# Side-chain substitutions in a minibinder against a Mycobacterium tuberculosis protein

The target is an uncharacterized formamidopyrimidine-DNA glycosylase-like protein from Mycobacterium tuberculosis.

Target sequence: MAGTPQPRALGPDALDVSTDDLAGLLAGNTGRIKTVITDQKVIAGIGNAYSDEILHVAKISPFATAGKLSGAQLTCLHEAMASVLSDAVRRSVGQGAAMLKGEKRSGLRVHARTGLPCPVCGDTVREVSFADKSFQYCPTCQTGGKALADRRMSRLLK

Starting minibinder sequence: SPPLLSPEEFKELLEELRRQLEKMKKNGPTSDSLAEFIMTFMGLIFEGEPSGPEEAELERLMDEGEKMYEEYKRRLAAQQ

Folding the sequences together gives this model.
Amino acid sequence: MAGTPQPRALGPDALDVSTDDLAGLLAGNTGRIKTVITDQKVIAGIGNAYSDEILHVAKISPFATAGKLSGAQLTCLHEAMASVLSDAVRRSVGQGAAMLKGEKRSGLRVHARTGLPCPVCGDTVREVSFADKSFQYCPTCQTGGKALADRRMSRLLK
Amino acid sequence: SPPLLSPEEFKELLEELRRQLEKMKKNGPTSDSLAEFIMTFMGLIFEGEPSGPEEAELERLMDEGEKMYEEYKRRLAAQQ
């Protein structure tokens, strides 16, 4: 019985990690930060919507290499995780009926807001959409003003 | 401004893109494997500055990616 591989386990819950924990979890990872923080085996509890919100608050490109985030970026990422996810929990408990009555967008800054102004800087929220997946980002806040305008990618995107 | 990926990091990510493509060819594309490929490609485009030969290689890999996307669509259609 000793030596049997453990079943694959979830990563630590996002609300329970420290900045130092986060640095260790991401160390050496060559994946895109957007992909990595939505991977439940790396960090549990962040879905597609909240990963967009977290990266926007942190001002981190969704295309950044996870293992290359600076110490300052890791601090910003951790603070964004804590604030966005805590707000989401608070809203779920206290806002159920209000959310159904059209306050849905009050808690989201970029997710599902393609074409709308970024509430921080006013730049147009952009989208990446492919297969059965999509996500949103603000170029000015997150990618140095660089938007996906390269026609090469139109061949793989919707 | 300068690219965020060093030339060495770019080469490593490009090799990862190649591995992802070969895996899709062998196992068939899925929503997850296509997403991985597309996100890796995005990293090379947004974070890197390809050399002339690397630019040509990205164009070839884009062509292969399109073939995998078409195969994925065929697999979805077969599930109707």

Every structure and outcome here comes from computation, not measurement.

## The binder's second helix

Trial 1. Carrying isoleucine 38 to phenylalanine, the binder is predicted to be slightly weaker than the starting design, which remains the current lead. Ile38 rests against the target's Phe130 and Leu156. The ring keeps Phe130 but trades Leu156 for Met153 and Leu157, while binder Met42 and Phe46 lose target Leu148. The extra bulk may unsettle neighboring packing.

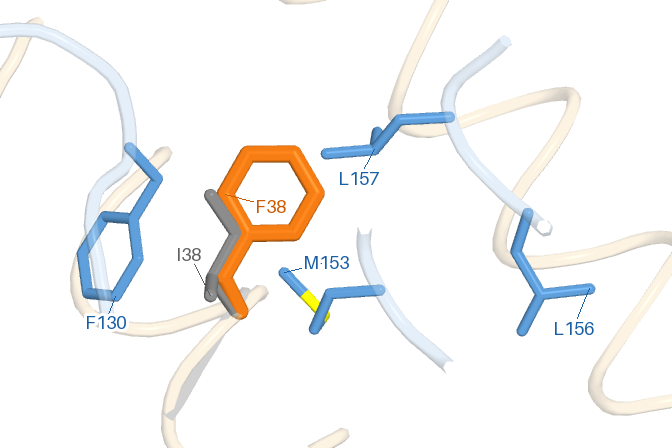
Isoleucine 38 (gray) to phenylalanine (orange), with target Phe130, Met153, Leu156 and Leu157 in blue. Only one of the repeated predictions is pictured each time, with dashes for its possible hydrogen bonds; the description keeps to bonds found in a majority of the models.

Trial 2. Changing methionine 39 to tyrosine leaves a binder predicted to be weaker. The flexible methionine reaches target Arg32, Lys34, Phe63, Phe130 and Phe135, whereas tyrosine keeps only Phe130 and Phe135. A rigid ring seems less able to follow this surface.

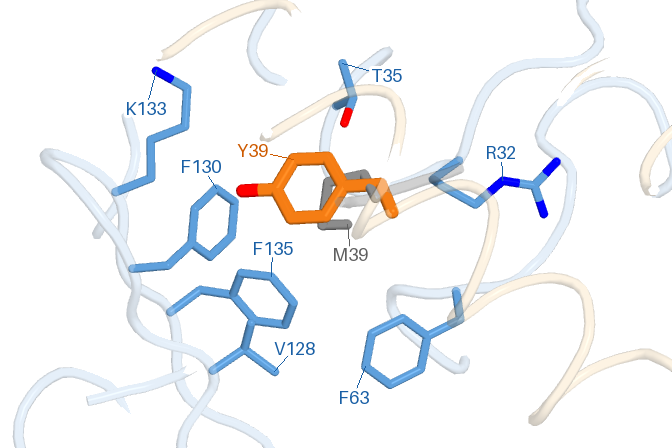
Methionine 39 to tyrosine, with target Arg32, Phe63, Phe130 and Phe135.

Trial 3. Bearing the phenylalanine 46 to glutamine substitution, the binder is expected to bind less strongly. Phe46 lies against target Phe63, Lys146, Ala147 and Leu148. Glutamine retains Phe63 and Leu148 and hydrogen-bonds to the Lys146 backbone, but that bond apparently does not repay the loss of nonpolar surface.

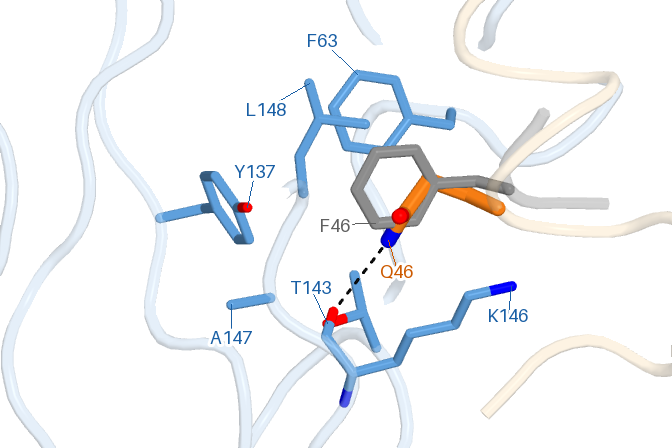
Phenylalanine 46 to glutamine, with target Phe63, Lys146, Ala147 and Leu148.

Trial 4. With glutamate 47 changed to isoleucine, the binder is modelled as weaker than the current lead. Glutamate only grazes target Arg32, Ser61, Phe63 and Ala64, and isoleucine merely brushes Arg32 and Phe63. The cost may lie elsewhere: binder Asp32 loses its salt bridge to target Lys133, and binder Ile45 its backbone hydrogen bond to target Lys146.

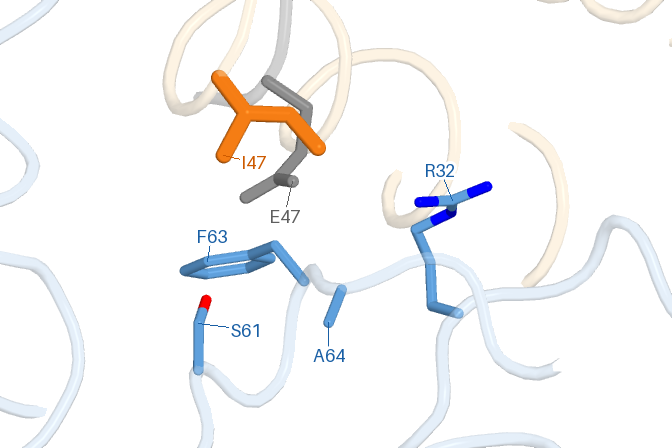
Glutamate 47 to isoleucine, with target Arg32, Ser61, Phe63 and Ala64.

Trial 5. Changing glycine 43 to valine weakens predicted binding. Glycine hardly meets target Arg32 and Phe63. Valine settles against Phe63, but binder Phe46 loses its hold on that ring and on target Lys146, and the backbone bond from binder Ile45 disappears. Glycine's small size may leave room for these neighbors to reach the target.

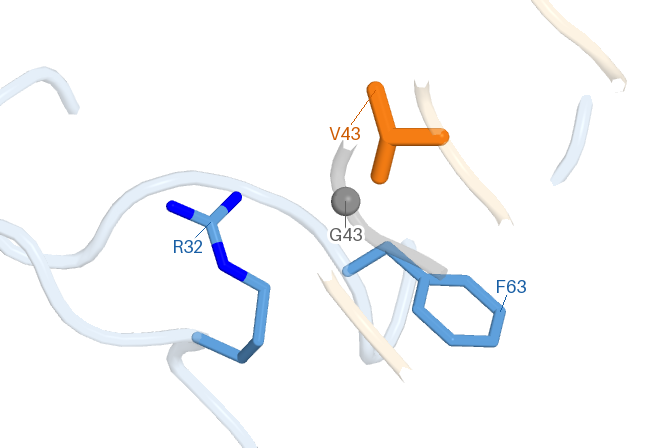
Glycine 43 to valine, with target Arg32 and Phe63.

Trial 6. Bearing methionine 42 to tyrosine, the binder has about the same predicted affinity. Tyrosine preserves methionine's contacts with target Phe63, Val128 and Leu148 but loses Met153. The binder shifts on the target, and contacts gained and lost elsewhere may cancel out. The starting design is still the current lead.

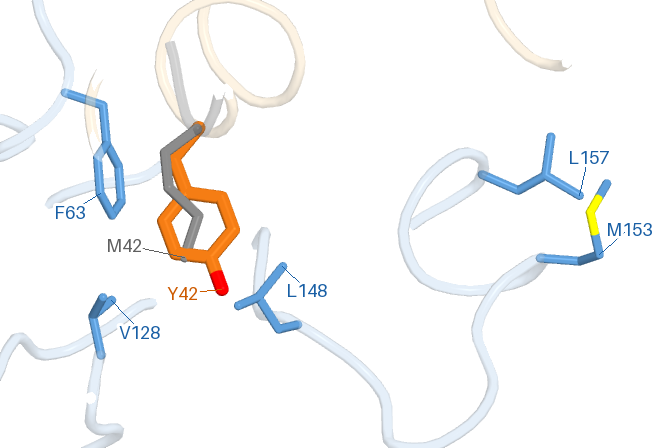
Methionine 42 to tyrosine, with target Phe63, Val128, Leu148 and Met153.

## Around the target's Arg152 and Met153

Trial 7. Carrying glutamate 59 to aspartate, the binder is predicted to be stronger than the starting design, and it becomes the current lead. The salt bridge from this position moves from target Arg155 to Arg152, which also gains packing from binder Leu58 and a backbone hydrogen bond with binder Glu55. Aspartate has the same charge on a shorter side chain, which may let the third helix sit closer to that arginine.

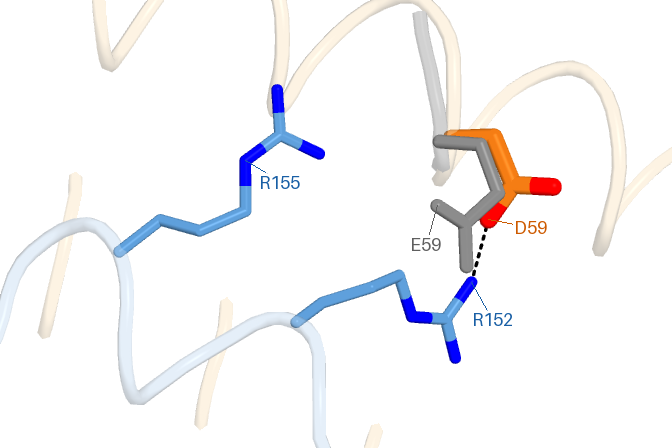
Glutamate 59 to aspartate, with target Arg152 and Arg155.

Trial 8. Changing isoleucine 45 to methionine leaves predicted binding about equal, so isoleucine stays. In the current lead, Ile45 touches target Asp150 and Met153. Methionine exchanges Met153 for Ala149 and makes a backbone hydrogen bond to target Lys146. Any gain may be offset as binder Glu55 nears the like-charged target Asp150.

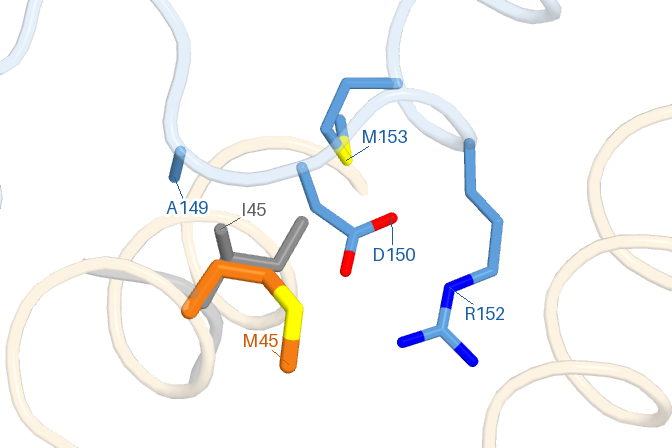
Isoleucine 45 to methionine, with target Ala149, Asp150 and Met153.

## Toward the ends of the binder's helices

Trial 9. Bearing the alanine 35 to phenylalanine substitution, the binder is predicted to bind more strongly, and the change is carried forward. Alanine touches target Phe130 and Lys133. The ring keeps both and extends to Phe135, while binder Leu34 and Ile38 gain hydrophobic contacts. It plausibly covers an aromatic patch that alanine is too small to fill.

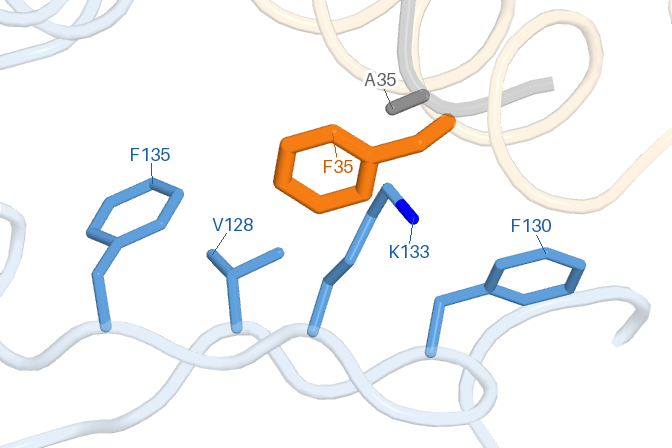
Alanine 35 to phenylalanine, with target Phe130, Lys133 and Phe135.

Trial 10. Carrying glutamate 47 to histidine, the binder is expected to be slightly stronger, and histidine joins the current lead. Glutamate by now rests on target Phe63 and Ala64. Histidine keeps Phe63 and hydrogen-bonds to target Ser61. Its polar ring can both pack and form hydrogen bonds, a combination that isoleucine lacks and that may explain the small gain.

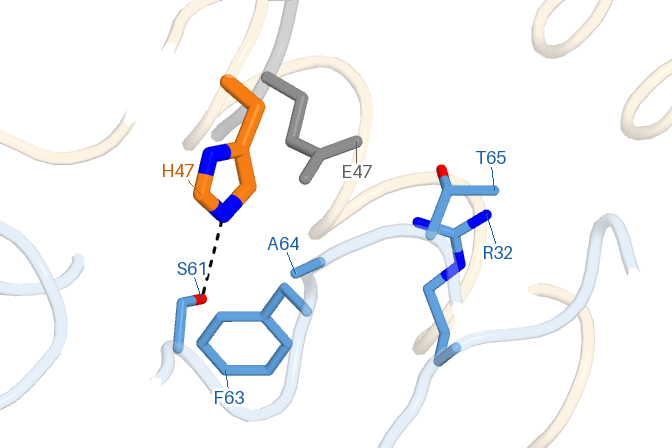
Glutamate 47 to histidine, with target Ser61, Phe63 and Ala64.

Trial 11. Changing leucine 76 to lysine leaves an equally good binder by prediction, and leucine is retained. Neither side chain touches the target consistently, which fits the result. Binder Glu9 loses its salt bridge to target Lys68 at no evident cost.

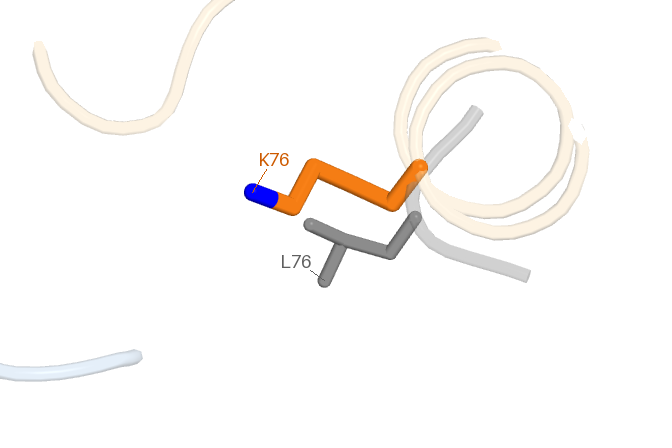
Leucine 76 to lysine, with no target residue near enough to draw.

## Facing the target's Phe130 and Phe63

Trial 12. Bearing isoleucine 38 to phenylalanine, now alongside Phe35, His47 and Asp59, the binder is expected to bind far less strongly than the current lead. Ile38 here contacts target Phe130, Met153, Leu156 and Leu157, and the ring gives up Met153 and Leu157. Binder Phe35 is about a helical turn away, so crowding may explain why the same substitution costs much more than before.

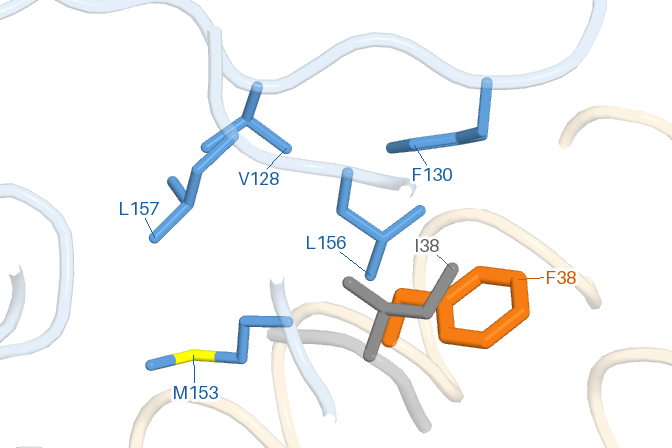
Isoleucine 38 to phenylalanine, with target Val128, Phe130, Met153, Leu156 and Leu157.

Trial 13. Carrying phenylalanine 46 to valine, the binder is predicted to be about as strong as the current lead, which stands. Phe46 now touches target Phe63, Tyr137, Thr143, Lys146, Ala147 and Leu148. Valine still meets Phe63, Thr143 and Leu148 and makes a backbone hydrogen bond to Lys146, suggesting that a smaller nonpolar group can suffice.

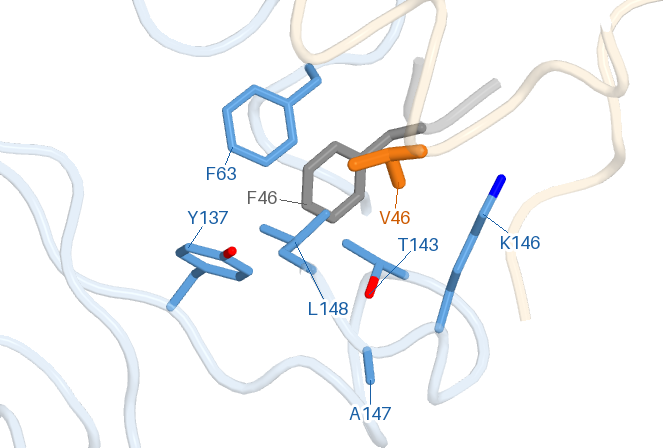
Phenylalanine 46 to valine, with target Phe63, Thr143, Lys146 and Leu148.

Trial 14. Changing phenylalanine 46 to methionine leaves computed binding about the same, and phenylalanine stays. Methionine reproduces the ring's contacts except with target Leu148, and adds a backbone hydrogen bond to target Lys146. Nonpolar character seems to matter more than aromaticity here, although glutamine's result comes from an earlier design.

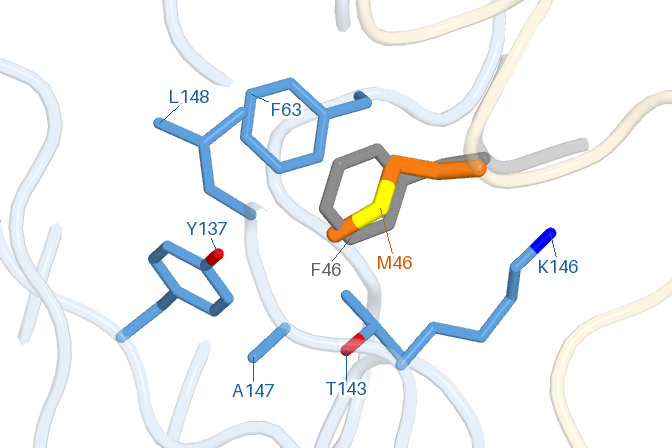
Phenylalanine 46 to methionine, with target Phe63, Tyr137, Lys146 and Leu148.

Trial 15. Bearing phenylalanine 35 to tryptophan, the binder binds with essentially unchanged predicted strength, and the substitution is not kept. Tryptophan retains target Phe130, Lys133 and Phe135 and adds Val128, while binder Ser31 loses its hydrogen bond to Lys133. Phenylalanine may already cover the useful part of this patch.

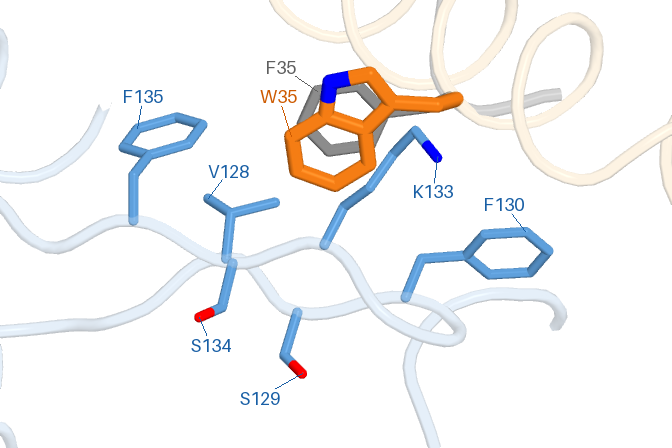
Phenylalanine 35 to tryptophan, with target Val128, Phe130, Lys133 and Phe135.

## The whole interface

The best design combines glutamate 59 to aspartate, alanine 35 to phenylalanine and glutamate 47 to histidine. It is predicted to bind far more strongly than the starting design, and its interface is modelled with confidence.

Final sequence: SPPLLSPEEFKELLEELRRQLEKMKKNGPTSDSLFEFIMTFMGLIFHGEPSGPEEAELDRLMDEGEKMYEEYKRRLAAQQ

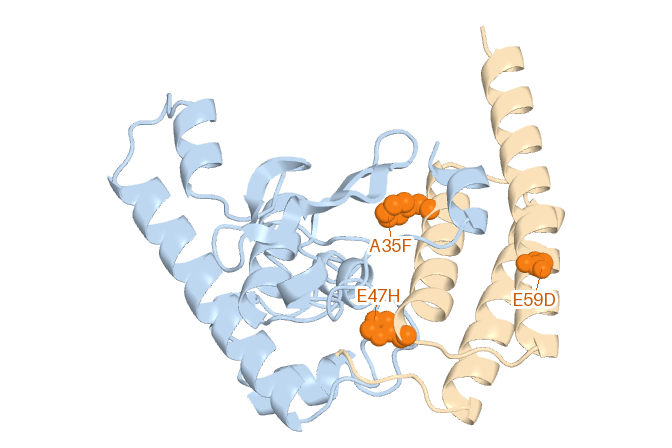
The final complex, with the target in pale blue, the binder in pale orange and the substituted side chains as orange spheres.

The predictions favor a hydrophobic face on the binder's second helix, laid against the target's Phe63, Phe130, Phe135, Met153 and Leu156. That face does best with an aromatic ring at 35, isoleucine at 38, flexible methionine at 39 and glycine at 43. Position 46 accepts nonpolar side chains of several sizes, 42 takes methionine or tyrosine, and 45 takes isoleucine or methionine.

Around this core, they favor histidine at binder position 47, beside target Ser61, and an acidic third helix, with binder Glu55 and Asp59 facing target Arg152 and binder Asp63 and Glu66 facing target Arg155. They disfavor phenylalanine at binder position 38, especially in the design containing Phe35, as well as tyrosine at 39, valine at 43, glutamine at 46 and isoleucine at 47.